The target is the bacterial antitoxin ParD.

Target sequence: MANAEKISIALPSEMVHIIRIAVATGEYASSSEVVRDALRDWIYKNSLRQKKMSELRQLWKEAISDKTPASSMDDVLNRLENKYQVMADKADAKK

Starting binder: SMFELLIQLLRMLKEEVEKKTRQVRSGELNKEEGEEALQQLESAAYSVSQRVEAQPVTDPDLMRAASKAFRELREAFQELRRAIN

Structure prediction before any mutation:
């Protein structure tokens, strides 16, 4: 039942003041609720970052395991550099 | 987006190529080991490049980021080849 854990943090006095006003006006029931609401957004964003990193690791593993011969990687990379530069210039011109 | 992830993957490939260049220049990798690493990284770069080209993109900022990533990767491979001789 009691699986809450405490952490200690130091906040700028201006930030503490804003938190206290939010509680005093009834926008939040407590200072802990203010902090939990803010952390909810951070936790969501952090979980998206971890999912993105997991996808990158998987793509990396797939790329490294591919043994497809590259007949002229210099030509491939040069072509793609030019392709996307031209596409970007055309997209800007439409704006 | 998948396109952004693939651009990040191109940047990771560039960093790995640069790492191998340093290892060859320091003597940590000999010529045969350097050529093996080059072949593996070129194969990976080809695979990633195909995935990038298969992804739709409409944002010109992402298009420019991709163009820059391909240029930098190409330059990194050129340096590795020079280091190997």
């Amino acid at each position: 039942m009691a699986n809450a854990e405490k952490i200690s943090i130091a906040l700028p006095s201006e930030m503490v003041h804003i938190i206290r006003i939010a509680v005093a006006t009834g926008e939040y029931a407590s200072s802990s609720e203010v902090v939990r609401d803010a952390l909810r957004d951070w936790i969501y964003k952090n979980s998206l970052r971890q999912k993105k990193m997991s996808e990158l690791r998987q793509l990396w593993k797939e790329a490294i395991s591919d043994k497809t011969p590259a007949s002229s990687m210099d030509d491939v990379l040069n072509r793609l550099e030019n392709k996307y530069q031209v596409m970007a210039d055309k997209a800007d011109a439409k704006k | 987006s998948m396109f952004e992830l693939l651009i990040q993957l191109l940047r990771m490939l560039k960093e790995e190529v640069e790492k191998k260049t340093r290892q060859v220049r320091s003597g940590e990798l000999n010529k045969e080991e350097g050529e093996e690493a080059l072949q593996q990284l070129e194969s990976a770069a080809y695979s990633v490049s195909q995935r990038v080209e298969a992804q739709p993109v409409t944002d010109p900022d992402l298009m420019r980021a991709a163009s820059k990533a391909f240029r930098e990767l190409r330059e990194a491979f050129q340096e590795l080849r020079r280091a190997i001789n």

All structures and effects described here are model predictions, and none has been checked by experiment.

## Step 1: S49W/R51V

Problem: What does S49W/R51V do in the binder's second helix?

Solution: Computed binding goes down. S49 only grazed target L77 and L80, while R51 lay against target L59 and formed a salt bridge with E62. The variant has no reliable pose, so crowding by tryptophan and loss of the charge pair are only possible causes.

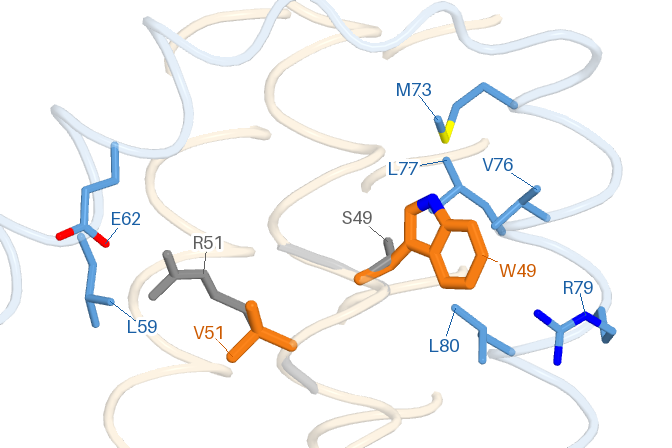
S49W/R51V laid onto the earlier pose near target L59, E62, L77 and L80, with old side chains gray, new ones orange and target residues blue. Here and below, any dashes link polar atoms that lie close in one sampled model; some don't hold up in repeat predictions, and the text doesn't count them.

## Step 2: E16Q/R64L

Problem: How does the binder respond to E16Q/R64L, which removes two charges?

Solution: Predicted binding holds level. Q16, in helix 1, keeps the contact with target W60. L64, in helix 3, trades a salt bridge with target D92 for packing on A88, suggesting that this bridge is replaceable.

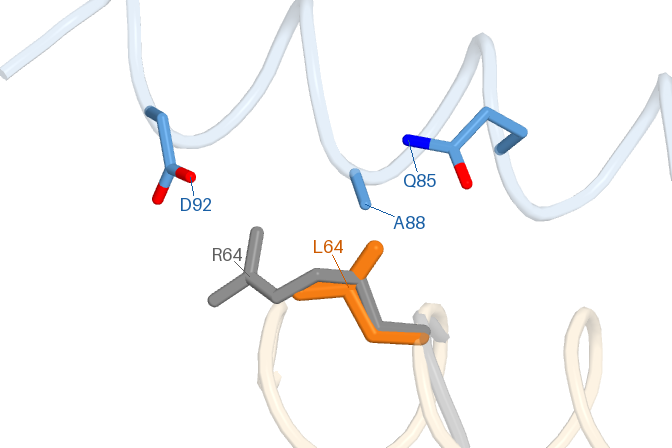
R64L with target Q85, A88 and D92.

## Step 3: E18Q

Problem: What follows from E18Q in helix 1?

Solution: The variant ties in silico. Neither side chain touches the target steadily, which probably explains the indifference to charge.

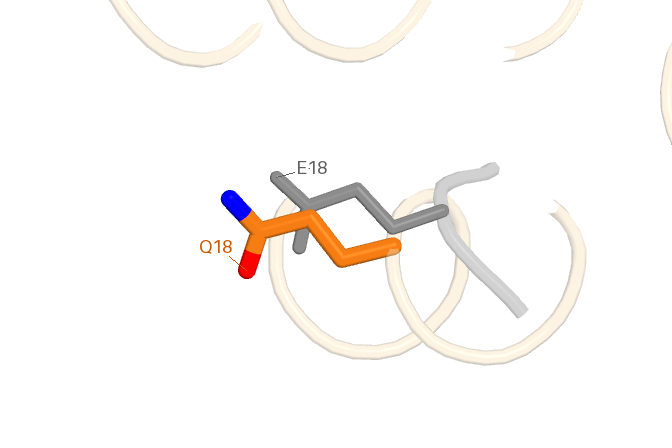
E18Q, with no target residue close enough to draw.

## Step 4: Q8W/V52W

Problem: What happens when Q8W/V52W puts tryptophans on helices 1 and 2?

Solution: The pair is predicted to diminish binding. Position 8 moves from target L56 to M53, while W52 still packs and hydrogen-bonds with target Y84. Binder L9 loses target W60, and binder L41 and A44 pick it up, so the added bulk may shift the fit.

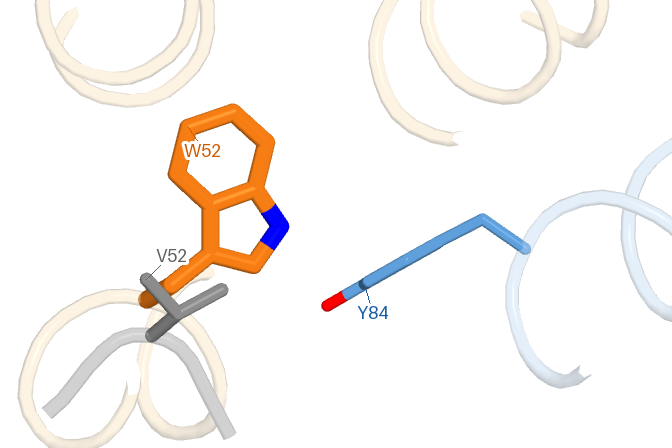
V52W beside target Y84.

## Step 5: R71L

Problem: How does R71L fare in helix 3?

Solution: Computed binding barely moves. Leucine rests on target E81 as arginine did, so a positive charge seems unnecessary here.

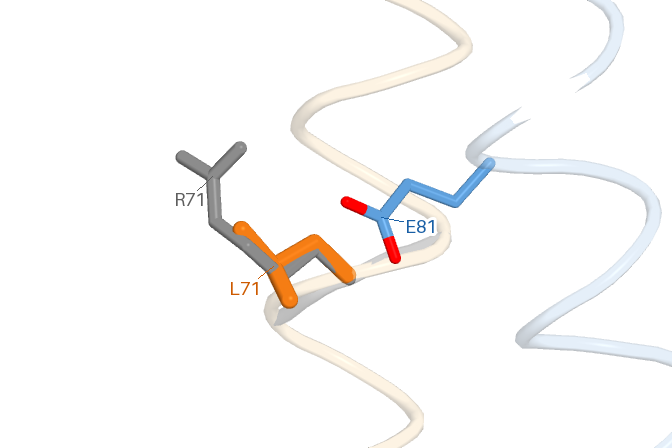
R71L beside target E81.

## Step 6: Q8W/E42M

Problem: What if Q8W has a different partner, as in Q8W/E42M?

Solution: The result is a draw in silico. W8 leaves target L56 and finds no steady contact. M42, in helix 2, keeps target M73 and adds A70. Q8W can evidently be tolerated, which casts suspicion on V52W in step 4, unless M42 masks a cost here.

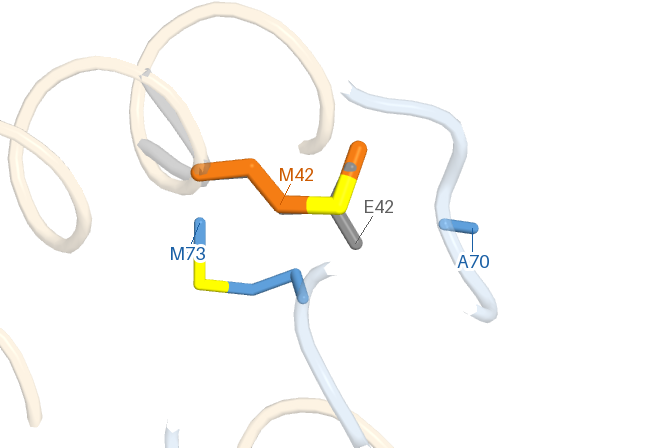
E42M with target A70 and M73, the old binder laid onto the new pose.

## Step 7: F3R/A45L

Problem: What comes of F3R/A45L, in helices 1 and 2?

Solution: It underperforms in silico. F3 packed on target Y84, a contact arginine fails to keep. L45 reaches beyond target M73 to L77, while binder F77 loses its hold on that leucine. Either the missing aromatic ring or crowding at 45 could be responsible.

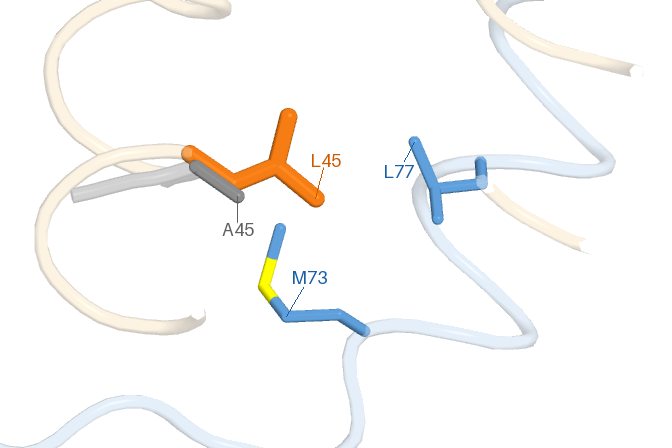
A45L with target M73 and L77.

## Step 8: E16V/R71N

Problem: Does E16V/R71N alter the picture?

Solution: Predicted binding stays about the same. V16 still meets target W60, and N71 still meets target E81. Both positions appear to accept shorter, uncharged side chains.

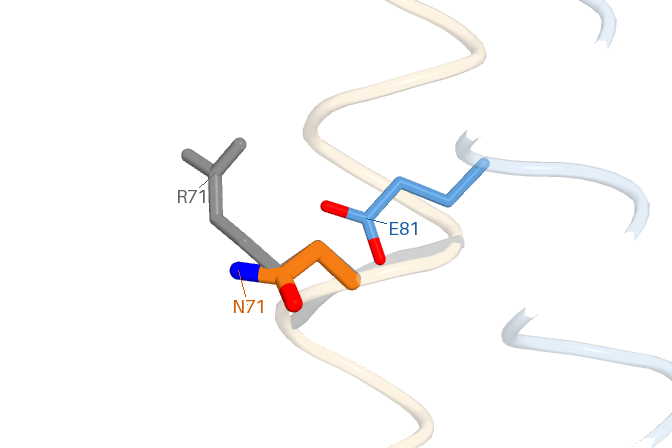
R71N beside target E81.

## Step 9: E42K/A45S

Problem: What does E42K/A45S do to helix 2?

Solution: Computed binding goes up, and both swaps are carried forward. Each position still packs on target M73. Binder Y46 gains target V76, and binder R74 switches its salt bridge from target D74 to E81. Lysine may suit the neighborhood of acidic target D74 better than glutamate, but neither swap is tested alone.

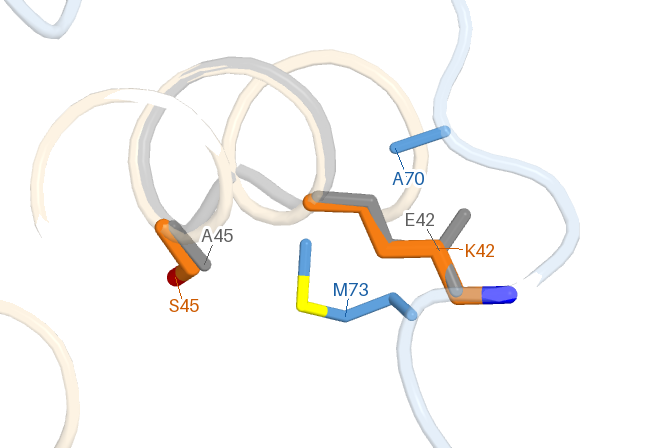
E42K/A45S with target A70 and M73.

## Step 10: L9F/L13A

Problem: How does helix 1 take L9F/L13A, enlarging one leucine and shrinking another?

Solution: The variant underperforms the best design so far in silico. Position 9 abandons target L59 and W60 for M53, L56 and R57. A13 still touches target W60, but binder M12 and E16 no longer do. The leucines probably fit around this tryptophan better.

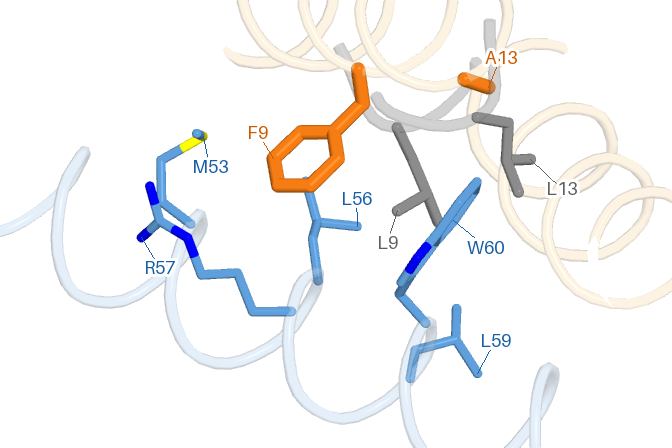
L9F/L13A with target M53, L56, R57, L59 and W60.

## Step 11: P60H/S67H

Problem: What is the effect of two histidines in helix 3, P60H/S67H?

Solution: No clear change in binding is predicted. H60 keeps target A91 but loses A88. H67 packs on target E81, Y84 and Q85 without serine's hydrogen bond to the E81 backbone, so that bond looks dispensable.

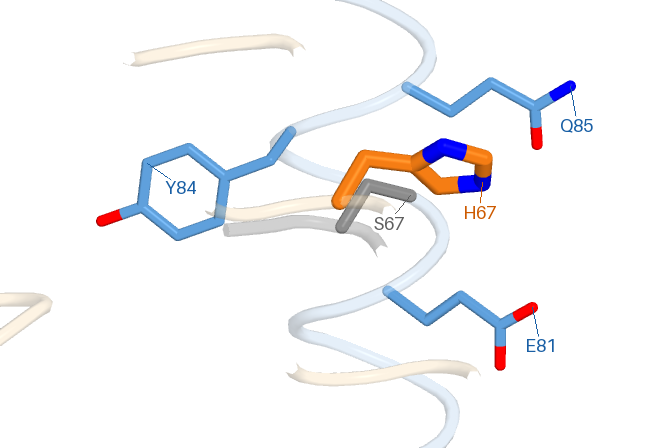
S67H with target E81, Y84 and Q85.

## Step 12: R51H/M63F

Problem: Where does R51H/M63F leave the design?

Solution: Computed binding falls. H51 loses the salt bridge with target E62 and makes no steady contact. F63, in helix 3, adds target Y84 to M87 and A88. As in step 1, replacing R51 accompanies a decline, hinting that its reach and charge matter, though a second swap is present both times.

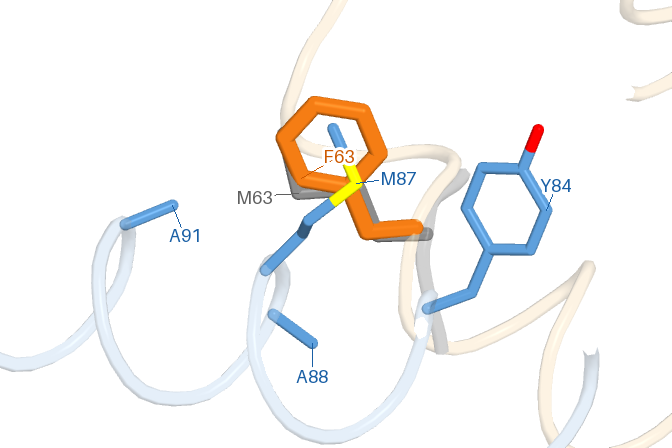
M63F with target Y84, M87, A88 and A91.

## Step 13: E32A

Problem: What does trimming a helix 2 side chain with E32A do?

Solution: It leaves predicted binding essentially unchanged. Position 32 has no steady target contact before or after, so little seems to be at stake.

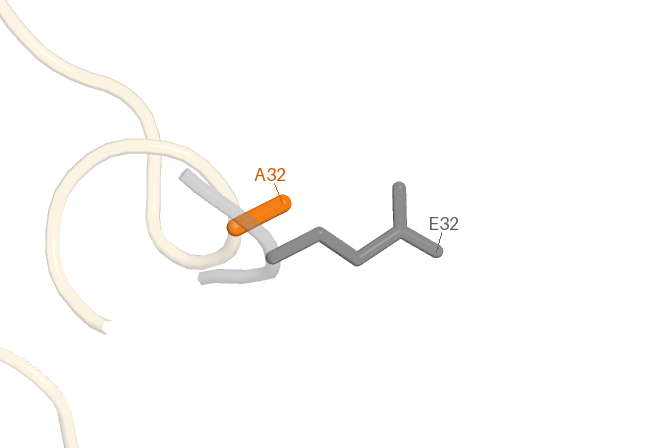
E32A, with no target residue within drawing range.

## Step 14: S47N

Problem: How does S47N, also in helix 2, compare?

Solution: This swap is predicted to boost binding and is kept. In the best design so far, S47 merely packed on target D66. Asparagine hydrogen-bonds to it and also touches target A63, so the longer amide probably spans the gap better. Binder L9 and R51 also regain target L56 and L59, respectively.

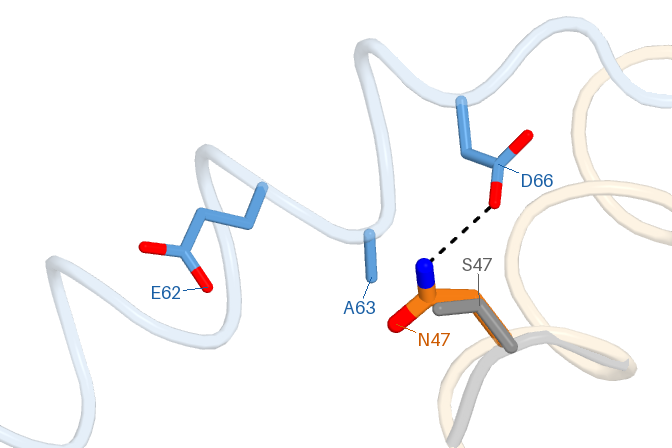
S47N with target E62, A63 and D66.

## Step 15: S43V/R71Y

Problem: What results from S43V/R71Y, in helices 2 and 3?

Solution: Computed binding drops sharply. S43 packed on target K67 and hydrogen-bonded to the T68 backbone. Valine, lacking a hydroxyl, only skims this loop, and binder N47 loses its bond to target D66. Y71 keeps target E81. Since position 71 tolerated other swaps, S43V is the likelier cause, though tyrosine cannot be cleared.

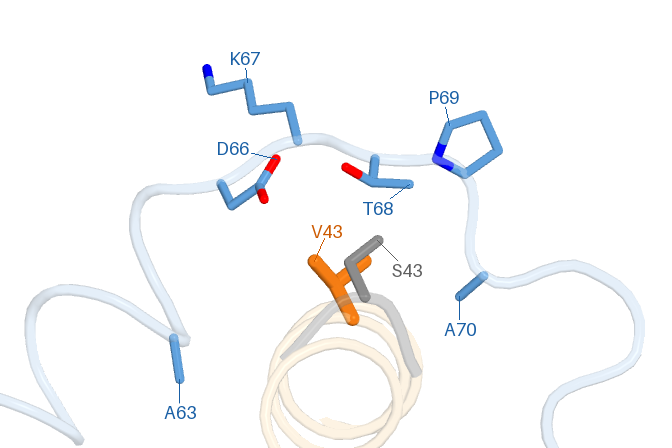
S43V with target A63, D66, K67, T68, P69 and A70.

## Step 16: R71H

Problem: What about R71H alone?

Solution: In silico, it matches the best design so far. H71 packs on target E81 and adds a hydrogen bond, while binder R74 shifts its salt bridge from target E81 to D74. The new bond may simply replace the one displaced.

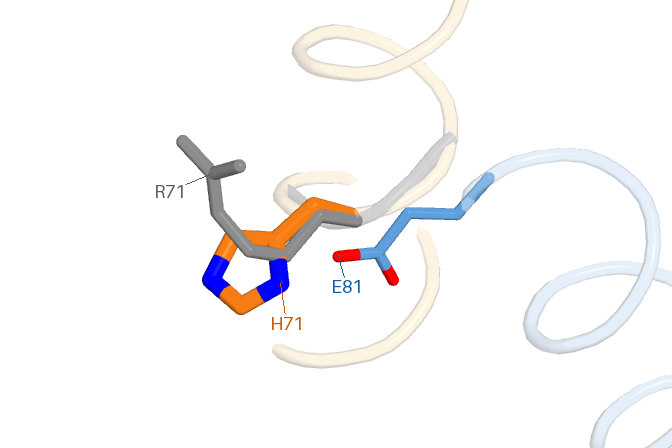
R71H beside target E81.

## Step 17: Q23G/Y46N

Problem: What does Q23G/Y46N do in helices 1 and 2?

Solution: It outperforms the best design so far in silico, and both swaps stay. Position 23 has no steady target contact either way. N46 keeps target A70 and M73 but gives up V76. Binder Q78 gains a hydrogen bond to target D74, while binder S45 loses target M73. These contacts do not clearly explain the gain.

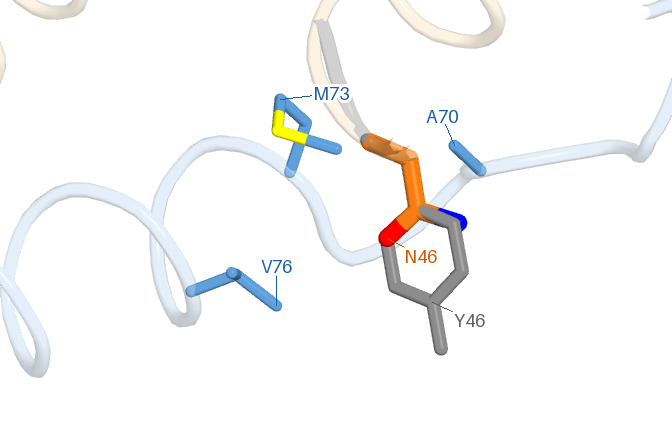
Y46N with target A70, M73 and V76.

## What ParD wants from a binder

The best design overall carries Q23G/E42K/A45S/Y46N/S47N and far outperforms the start in silico, with a confidently modelled interface.

Final binder: SMFELLIQLLRMLKEEVEKKTRGVRSGELNKEEGEEALQQLKSASNNVSQRVEAQPVTDPDLMRAASKAFRELREAFQELRRAIN

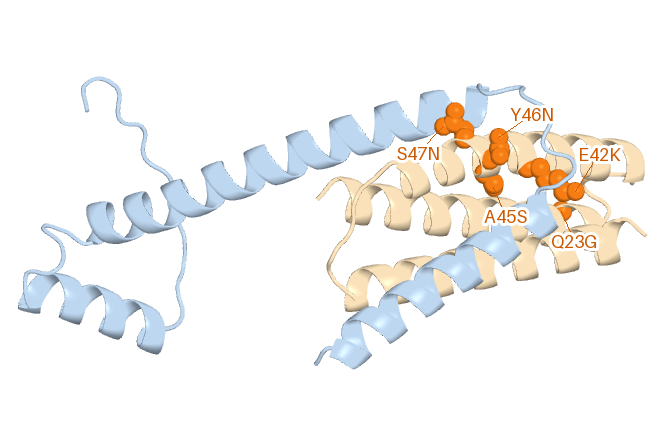
The final complex, target pale blue and binder pale orange, with side chains that differ from the start as orange spheres.

The predictions favor aliphatic side chains at binder positions 9, 12 and 13, around target L56, L59 and W60. Binder F3 and V52 cover target Y84, while binder F70, L73 and F77, never varied, gather around target L77.

Along the target stretch from E62 to M73, the predictions favor polar binder residues: S43 for the T68 backbone, N47 for D66 and R51 for E62, with K42, S45 and N46 near M73. Of all the kept swaps, only S47N has its benefit isolated.

Binder positions 16, 18, 32, 60, 64, 67 and 71 accept substitutions with little predicted change. The changes to avoid, each seen only within a pair, are removing the hydroxyl at 43, replacing R51, F3 or the leucines at 9 and 13, and adding bulk at 45, 49 or 52.